# Designing a nanobody against an NfeD-like domain

The target is an NfeD-like C-terminal domain-containing protein from Pseudonocardiaceae, possibly just one domain of it. The binder is a 116-residue nanobody (VHH).

Target sequence: MRAVDRSGAPDDPADPPVREPGRPRRTGAAEQATVHTMHADGSVTLLSDGGVLFDAGAAAVAEGGWRALRPGQRVTVLRRGRVVVAVVHPV

Starting nanobody: QVQLVESGGGLVQPGGRLRLSCAASGFTSRILSMQWYRQSPGTERELVAAIAISSGSTDYGDSVKGRFTISRDNAKTTVYLEMNSLKPEDTATYYCSAIDRLGNYWGRGTQVTVSS

In silico complex, binder last:
Amino acid sequence: MRAVDRSGAPDDPADPPVREPGRPRRTGAAEQATVHTMHADGSVTLLSDGGVLFDAGAAAVAEGGWRALRPGQRVTVLRRGRVVVAVVHPV
Amino acid sequence: QVQLVESGGGLVQPGGRLRLSCAASGFTSRILSMQWYRQSPGTERELVAAIAISSGSTDYGDSVKGRFTISRDNAKTTVYLEMNSLKPEDTATYYCSAIDRLGNYWGRGTQVTVSS
């Protein structure tokens, strides 16, 4: 069940921009995060250690081999540019 | 009922300073983080600052780094945004946001106007 409530608020922060074809030389930067919400479509909303919500797509979740992710669970996030490419076990 | 109340907005000259406050109440779950966002007419809403309530870890938008500071009170129910060296481009409605296990919640916003 999606728990996001938009009542009385401005629009949600925009999703990360679609990653354009170019790539930075440094990819896969490890980042720790906490699961906020697992969505029915297999995607997940995560909370950064600095307190910002961001999304990882179903493909990124599948890359980590997860059957399910639960609120409060710690994960490692791998990015290529601004795009999350994998959600894996925490370090 | 969950409530986020912003205060401290107003009109200030370029180079001035303001301190915004956001008081949270009515949460039945632990608040995980609180944030400030802003939006001016014709632009997309942008992150200004965020703080993870338990750890105190912070994040800032690129345009405000070094000028703005987010902090929290000891009770961890109020966050502040100390805004220094204000510029006309900081003019916007500033929104407080909070995240708990159940969702993401928003205040009504407070106007900050930086103009001579």

The site comprises target strand residues H36, L47, S48, G51, V52 and L53, with loop residues D49 and G50. Every structure and outcome here is computed, with nothing measured in a laboratory.

Replacements are all in the nanobody, which is numbered sequentially rather than by an antibody scheme. Each trial modifies the running best, initially the starting design, and is compared with it.

## Trial 1: S33T

In CDR1, S33 rests against target G51 and hydrogen-bonds to its backbone. What does adding a methyl group do?

Result: S33T is predicted to impair binding severely, and no reliable pose emerges. Threonine keeps the hydroxyl, so its branch may be too bulky this near the target backbone.

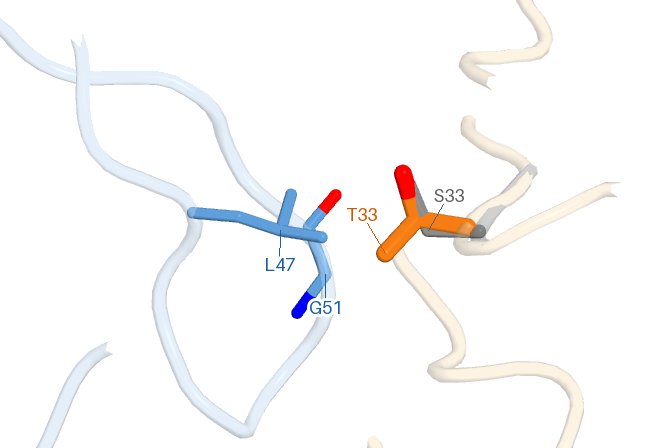
S33T beside target L47 and G51, with the old side chain gray, the new one orange and target residues blue. Each close-up shows one of several predicted models, with close polar atoms joined by dashes; the text follows the consensus of the predictions, so the two can differ.

## Trial 2: D59E

D59, in CDR2, grazes target G50 and V52. How does a longer acid fare?

Result: The replacement is predicted to improve binding and joins the running best. E59 hydrogen-bonds to target S48 and packs against G50 and V52, probably thanks to its extra reach. Binder A52 also gains a backbone-to-backbone hydrogen bond with G50.

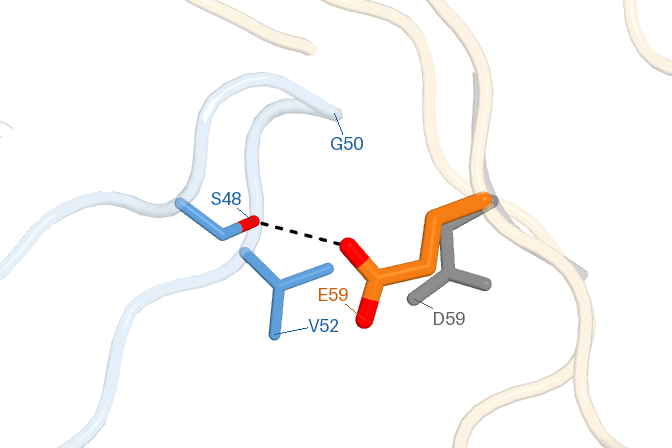
D59E with target S48, G50 and V52.

## Trial 3: S57D + G103H

S57 in CDR2 brushes target D49 and G50, while G103 in CDR3 skims target H36. What follows from introducing an acid and a ring?

Result: The variant is far inferior by the score, with no dependable pose. Repulsion from D49 or crowding near H36 could be responsible, but neither replacement is tested alone.

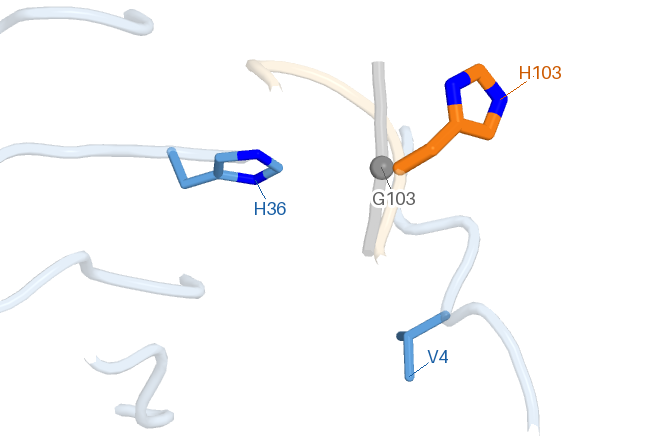
G103H with target V4 and H36.

## Trial 4: D100F

The backbone of D100, in CDR3, hydrogen-bonds to target H36. What happens with an aromatic side chain here?

Result: The predicted effect is neutral, and D100 stays. The pose shifts and binder N104 loses contact with target L53, but the hydrogen bond survives, presumably because any of these side chains leaves the backbone available.

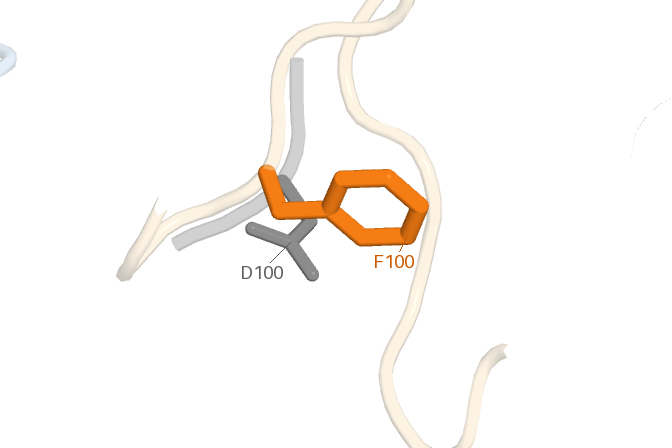
D100F, with no target residue near enough to draw.

## Trial 5: L32T + I51F

L32 in CDR1 packs against target L47, and I51 in CDR2 lightly touches target G50. How does shrinking one and enlarging the other turn out?

Result: This is expected to be a much weaker binder, and it cannot be placed with confidence. Threonine may give up hydrophobic contact, or phenylalanine may distort CDR2; their effects cannot be separated.

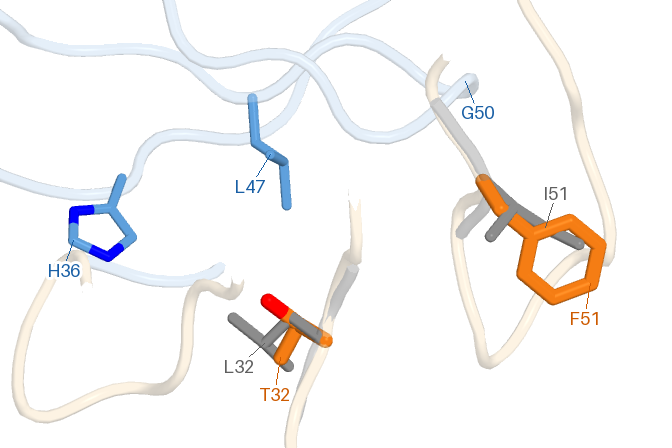
L32T + I51F with target H36, L47 and G50.

## Trial 6: A52Q + S57Y

A52 shares a backbone hydrogen bond with target G50, and S57 grazes target D49 and G50. What do two larger CDR2 residues do?

Result: Together they are predicted to destabilize the complex greatly, leaving no trustworthy pose. Either or both might crowd the target loop.

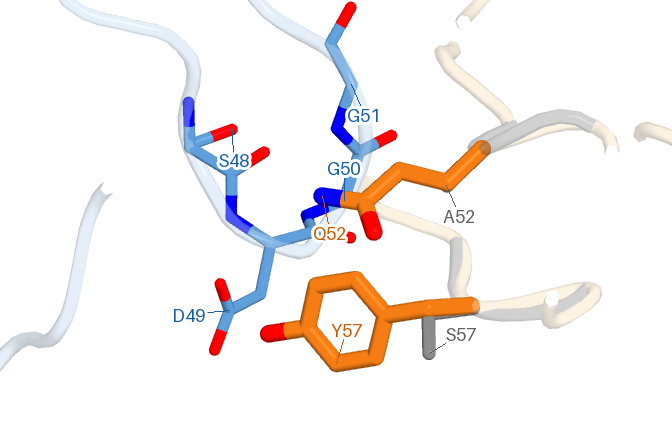
A52Q + S57Y with target S48, D49, G50 and G51.

## Trial 7: S57I + D100A

S57 has slight contact with target D49 and G50, and D100 bonds to target H36 through its backbone. What if both become nonpolar?

Result: The predicted effect is negative. I57 packs against D49 and G50, A100 keeps the bond, and binder I99 picks up contact with H36, while binder N104 loses target L53. Covering the charged D49 with a hydrophobic group may be costly, though neither replacement is isolated.

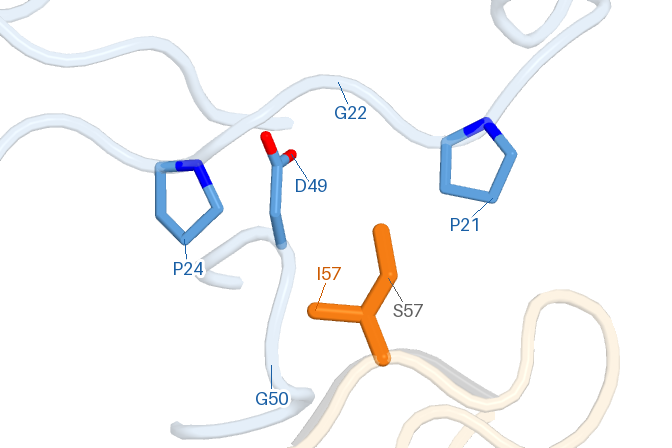
S57I with target P21, G22, P24, D49 and G50.

## Trial 8: I51T

I51 only skims target G50. How does a smaller, polar residue compare?

Result: The two are about level by the score, so I51 remains. T51 makes a backbone-to-backbone hydrogen bond with G50, a reminder that an added bond need not bring a predicted gain.

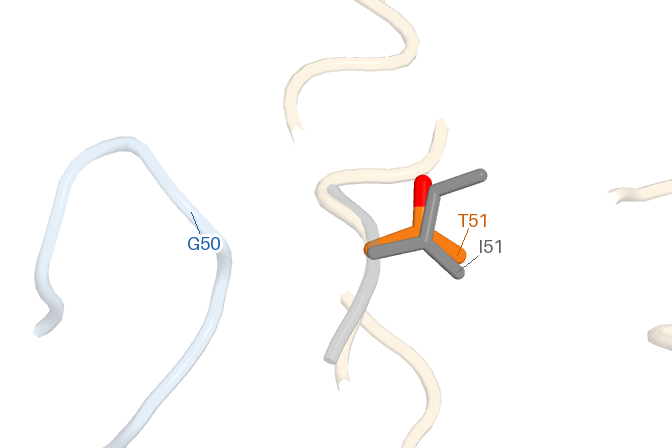
I51T with target G50.

## Trial 9: S33F

S33 lies against target G51 and hydrogen-bonds to its backbone. What does an aromatic ring do here?

Result: A large loss of binding is predicted, with no credible pose. Phenylalanine lacks the hydroxyl, but threonine has one and also fares badly, so limited room is the likelier shared cause.

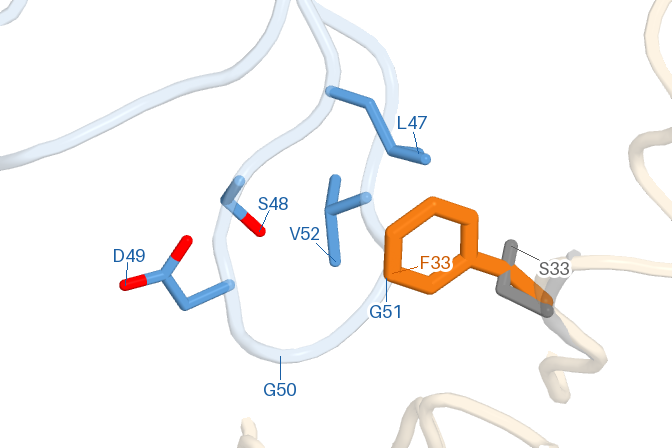
S33F with target residues L47 through V52.

## Trial 10: S57N + I99V

S57 brushes target D49 and G50, while I99 in CDR3 packs against target L53. What comes of an amide at 57 and one carbon fewer at 99?

Result: The variant is superior by the score, and both replacements enter the running best. N57 still grazes the loop and V99 still meets L53, so the contacts do not explain the gain.

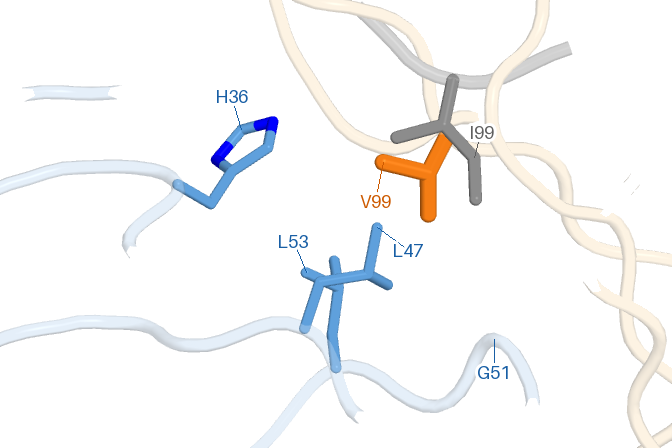
I99V with target H36, L47, G51 and L53.

## Trial 11: L102T

L102, in CDR3, has no persistent contact with the target. Does its polarity matter?

Result: Predicted binding is essentially unchanged, and L102 is kept. T102 makes no lasting contact either, which probably explains the indifference.

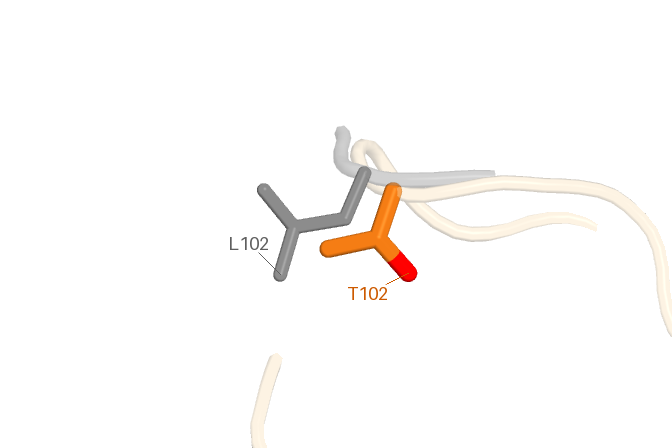
L102T, with no target residue close enough to show.

## Trial 12: V99T

V99 packs against target L53. What happens when a hydroxyl takes the place of one methyl group?

Result: V99T is predicted to destabilize the complex sharply, and no reliable pose is found. Threonine resembles valine in shape, which suggests that this spot needs a nonpolar surface.

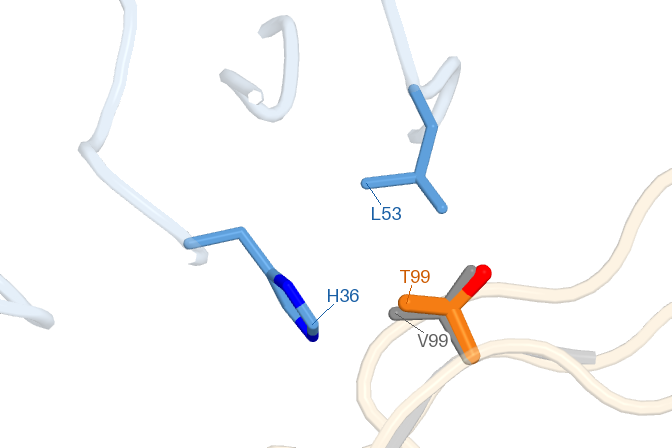
V99T with target H36 and L53.

## Trial 13: Y105S

Y105, in CDR3, makes no consistent target contact. What does trading its ring for serine do?

Result: The variant is expected to be a weaker binder. S105 also lacks steady contact, the pose moves, and binder N104 loses target L53. The tyrosine may support the shape of CDR3, since that lost contact comes without a net penalty in trial 4.

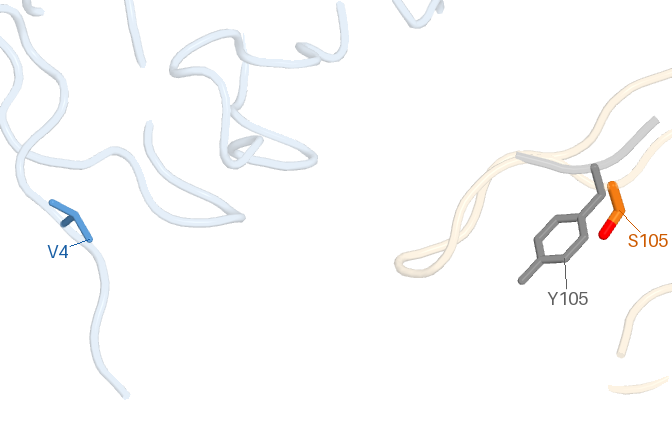
Y105S with target V4.

## Trial 14: N57S

N57 lightly touches target D49 and G50. What happens when serine returns while V99 stays?

Result: The score is about the same, so N57 is retained. The pose shifts, but S57 grazes the same residues. This points to I99V as the main source of the gain in trial 10.

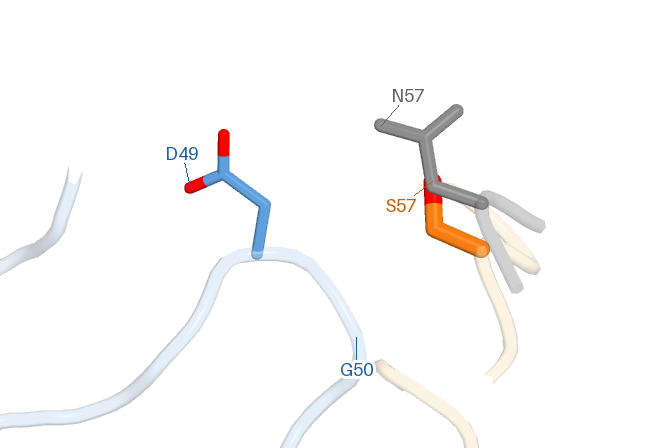
N57S with target D49 and G50.

## Trial 15: N104Q

N104, in CDR3, packs against target L53. How does a longer amide fare?

Result: The predicted effect is positive, and Q104 joins the running best. Its partner is still L53; the added methylene may fit the leucine better, though no new contact confirms this.

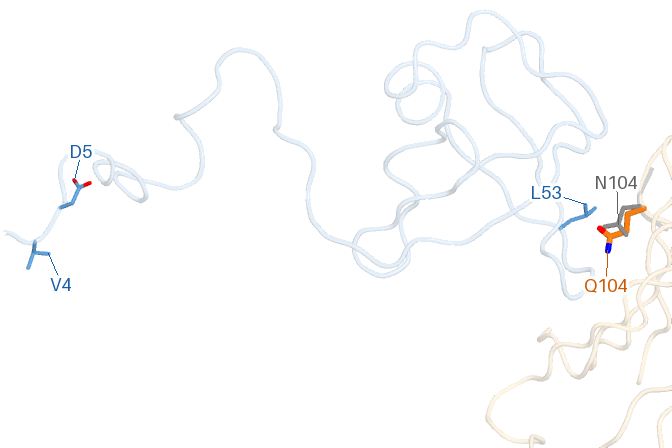
N104Q with target V4, D5 and L53.

## Trial 16: L102F

L102 now just brushes target H36. What does an aromatic replacement do?

Result: Binding is predicted to be much the same, and leucine stays. F102 only skims H36 too, consistent with a peripheral position.

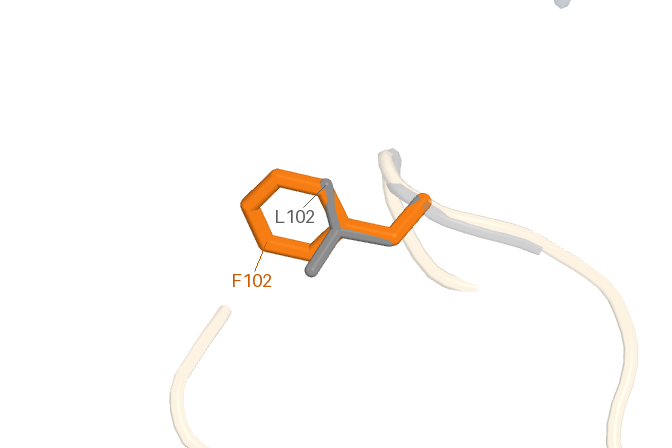
L102F, with no target residue within drawing range.

## Trial 17: L32I

L32 packs against target L47. How does its isomer compare?

Result: The variant is expected to bind about equally well and is not carried forward. I32 keeps the contact, probably because it is similarly hydrophobic. The pose shifts: binder N57 gains hydrogen bonds to the backbones of target P17 and D49, while binder E59 loses its packing against target G50.

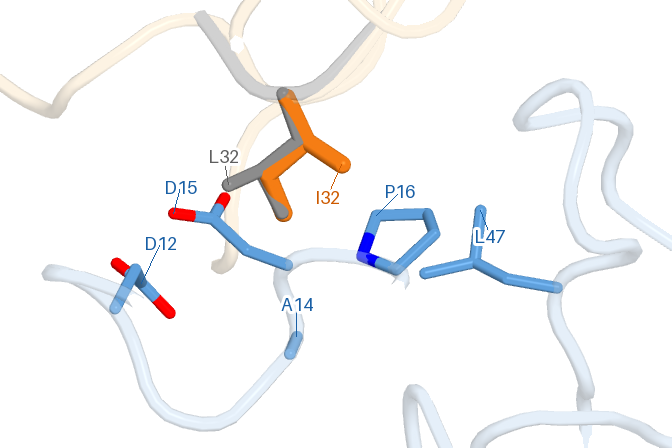
L32I with target D12, A14, D15, P16 and L47.

## The final design

The overall best, from trial 15, carries S57N + D59E + I99V + N104Q. It is far superior to the start by the score, and its interface is predicted with confidence.

Final nanobody: QVQLVESGGGLVQPGGRLRLSCAASGFTSRILSMQWYRQSPGTERELVAAIAISSGNTEYGDSVKGRFTISRDNAKTTVYLEMNSLKPEDTATYYCSAVDRLGQYWGRGTQVTVSS

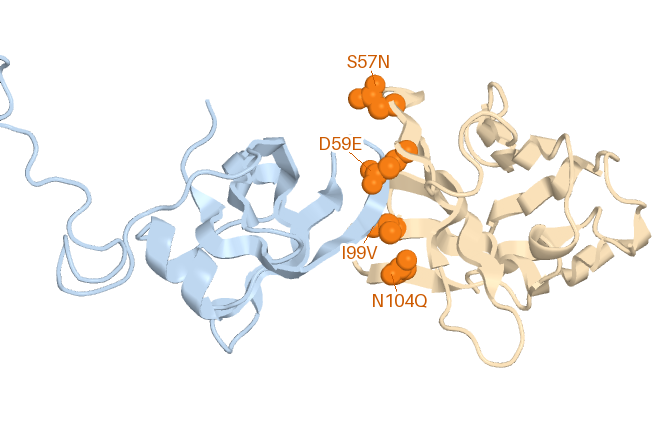
The final complex, with the target pale blue, the binder pale orange and side chains that differ from the start as orange spheres.

## What this target wants from a binder

The predictions favor small or polar groups facing the target's G51 backbone. Binder S33 and Q35 both hydrogen-bond to it, and neither larger residue tried at 33 is tolerated. Nearby, glutamate is preferred to aspartate at binder 59, where it reaches target S48, G50 and V52.

Hydrophobic contacts surround these bonds. Leucine or isoleucine at binder 32 meets target L47, and the binder's own framework L47 meets target V52. Target L53 is best served by valine at binder 99 and glutamine at 104. Binder 100 bonds to target H36 through its backbone, and accepts aspartate or phenylalanine. Position 102 is permissive, and 57 takes serine or asparagine.

The predictions argue against bulk at 33, polarity at 99 and replacing Y105 with serine. Acidic or bulky residues at 57 also deserve caution, although they appear only alongside other replacements.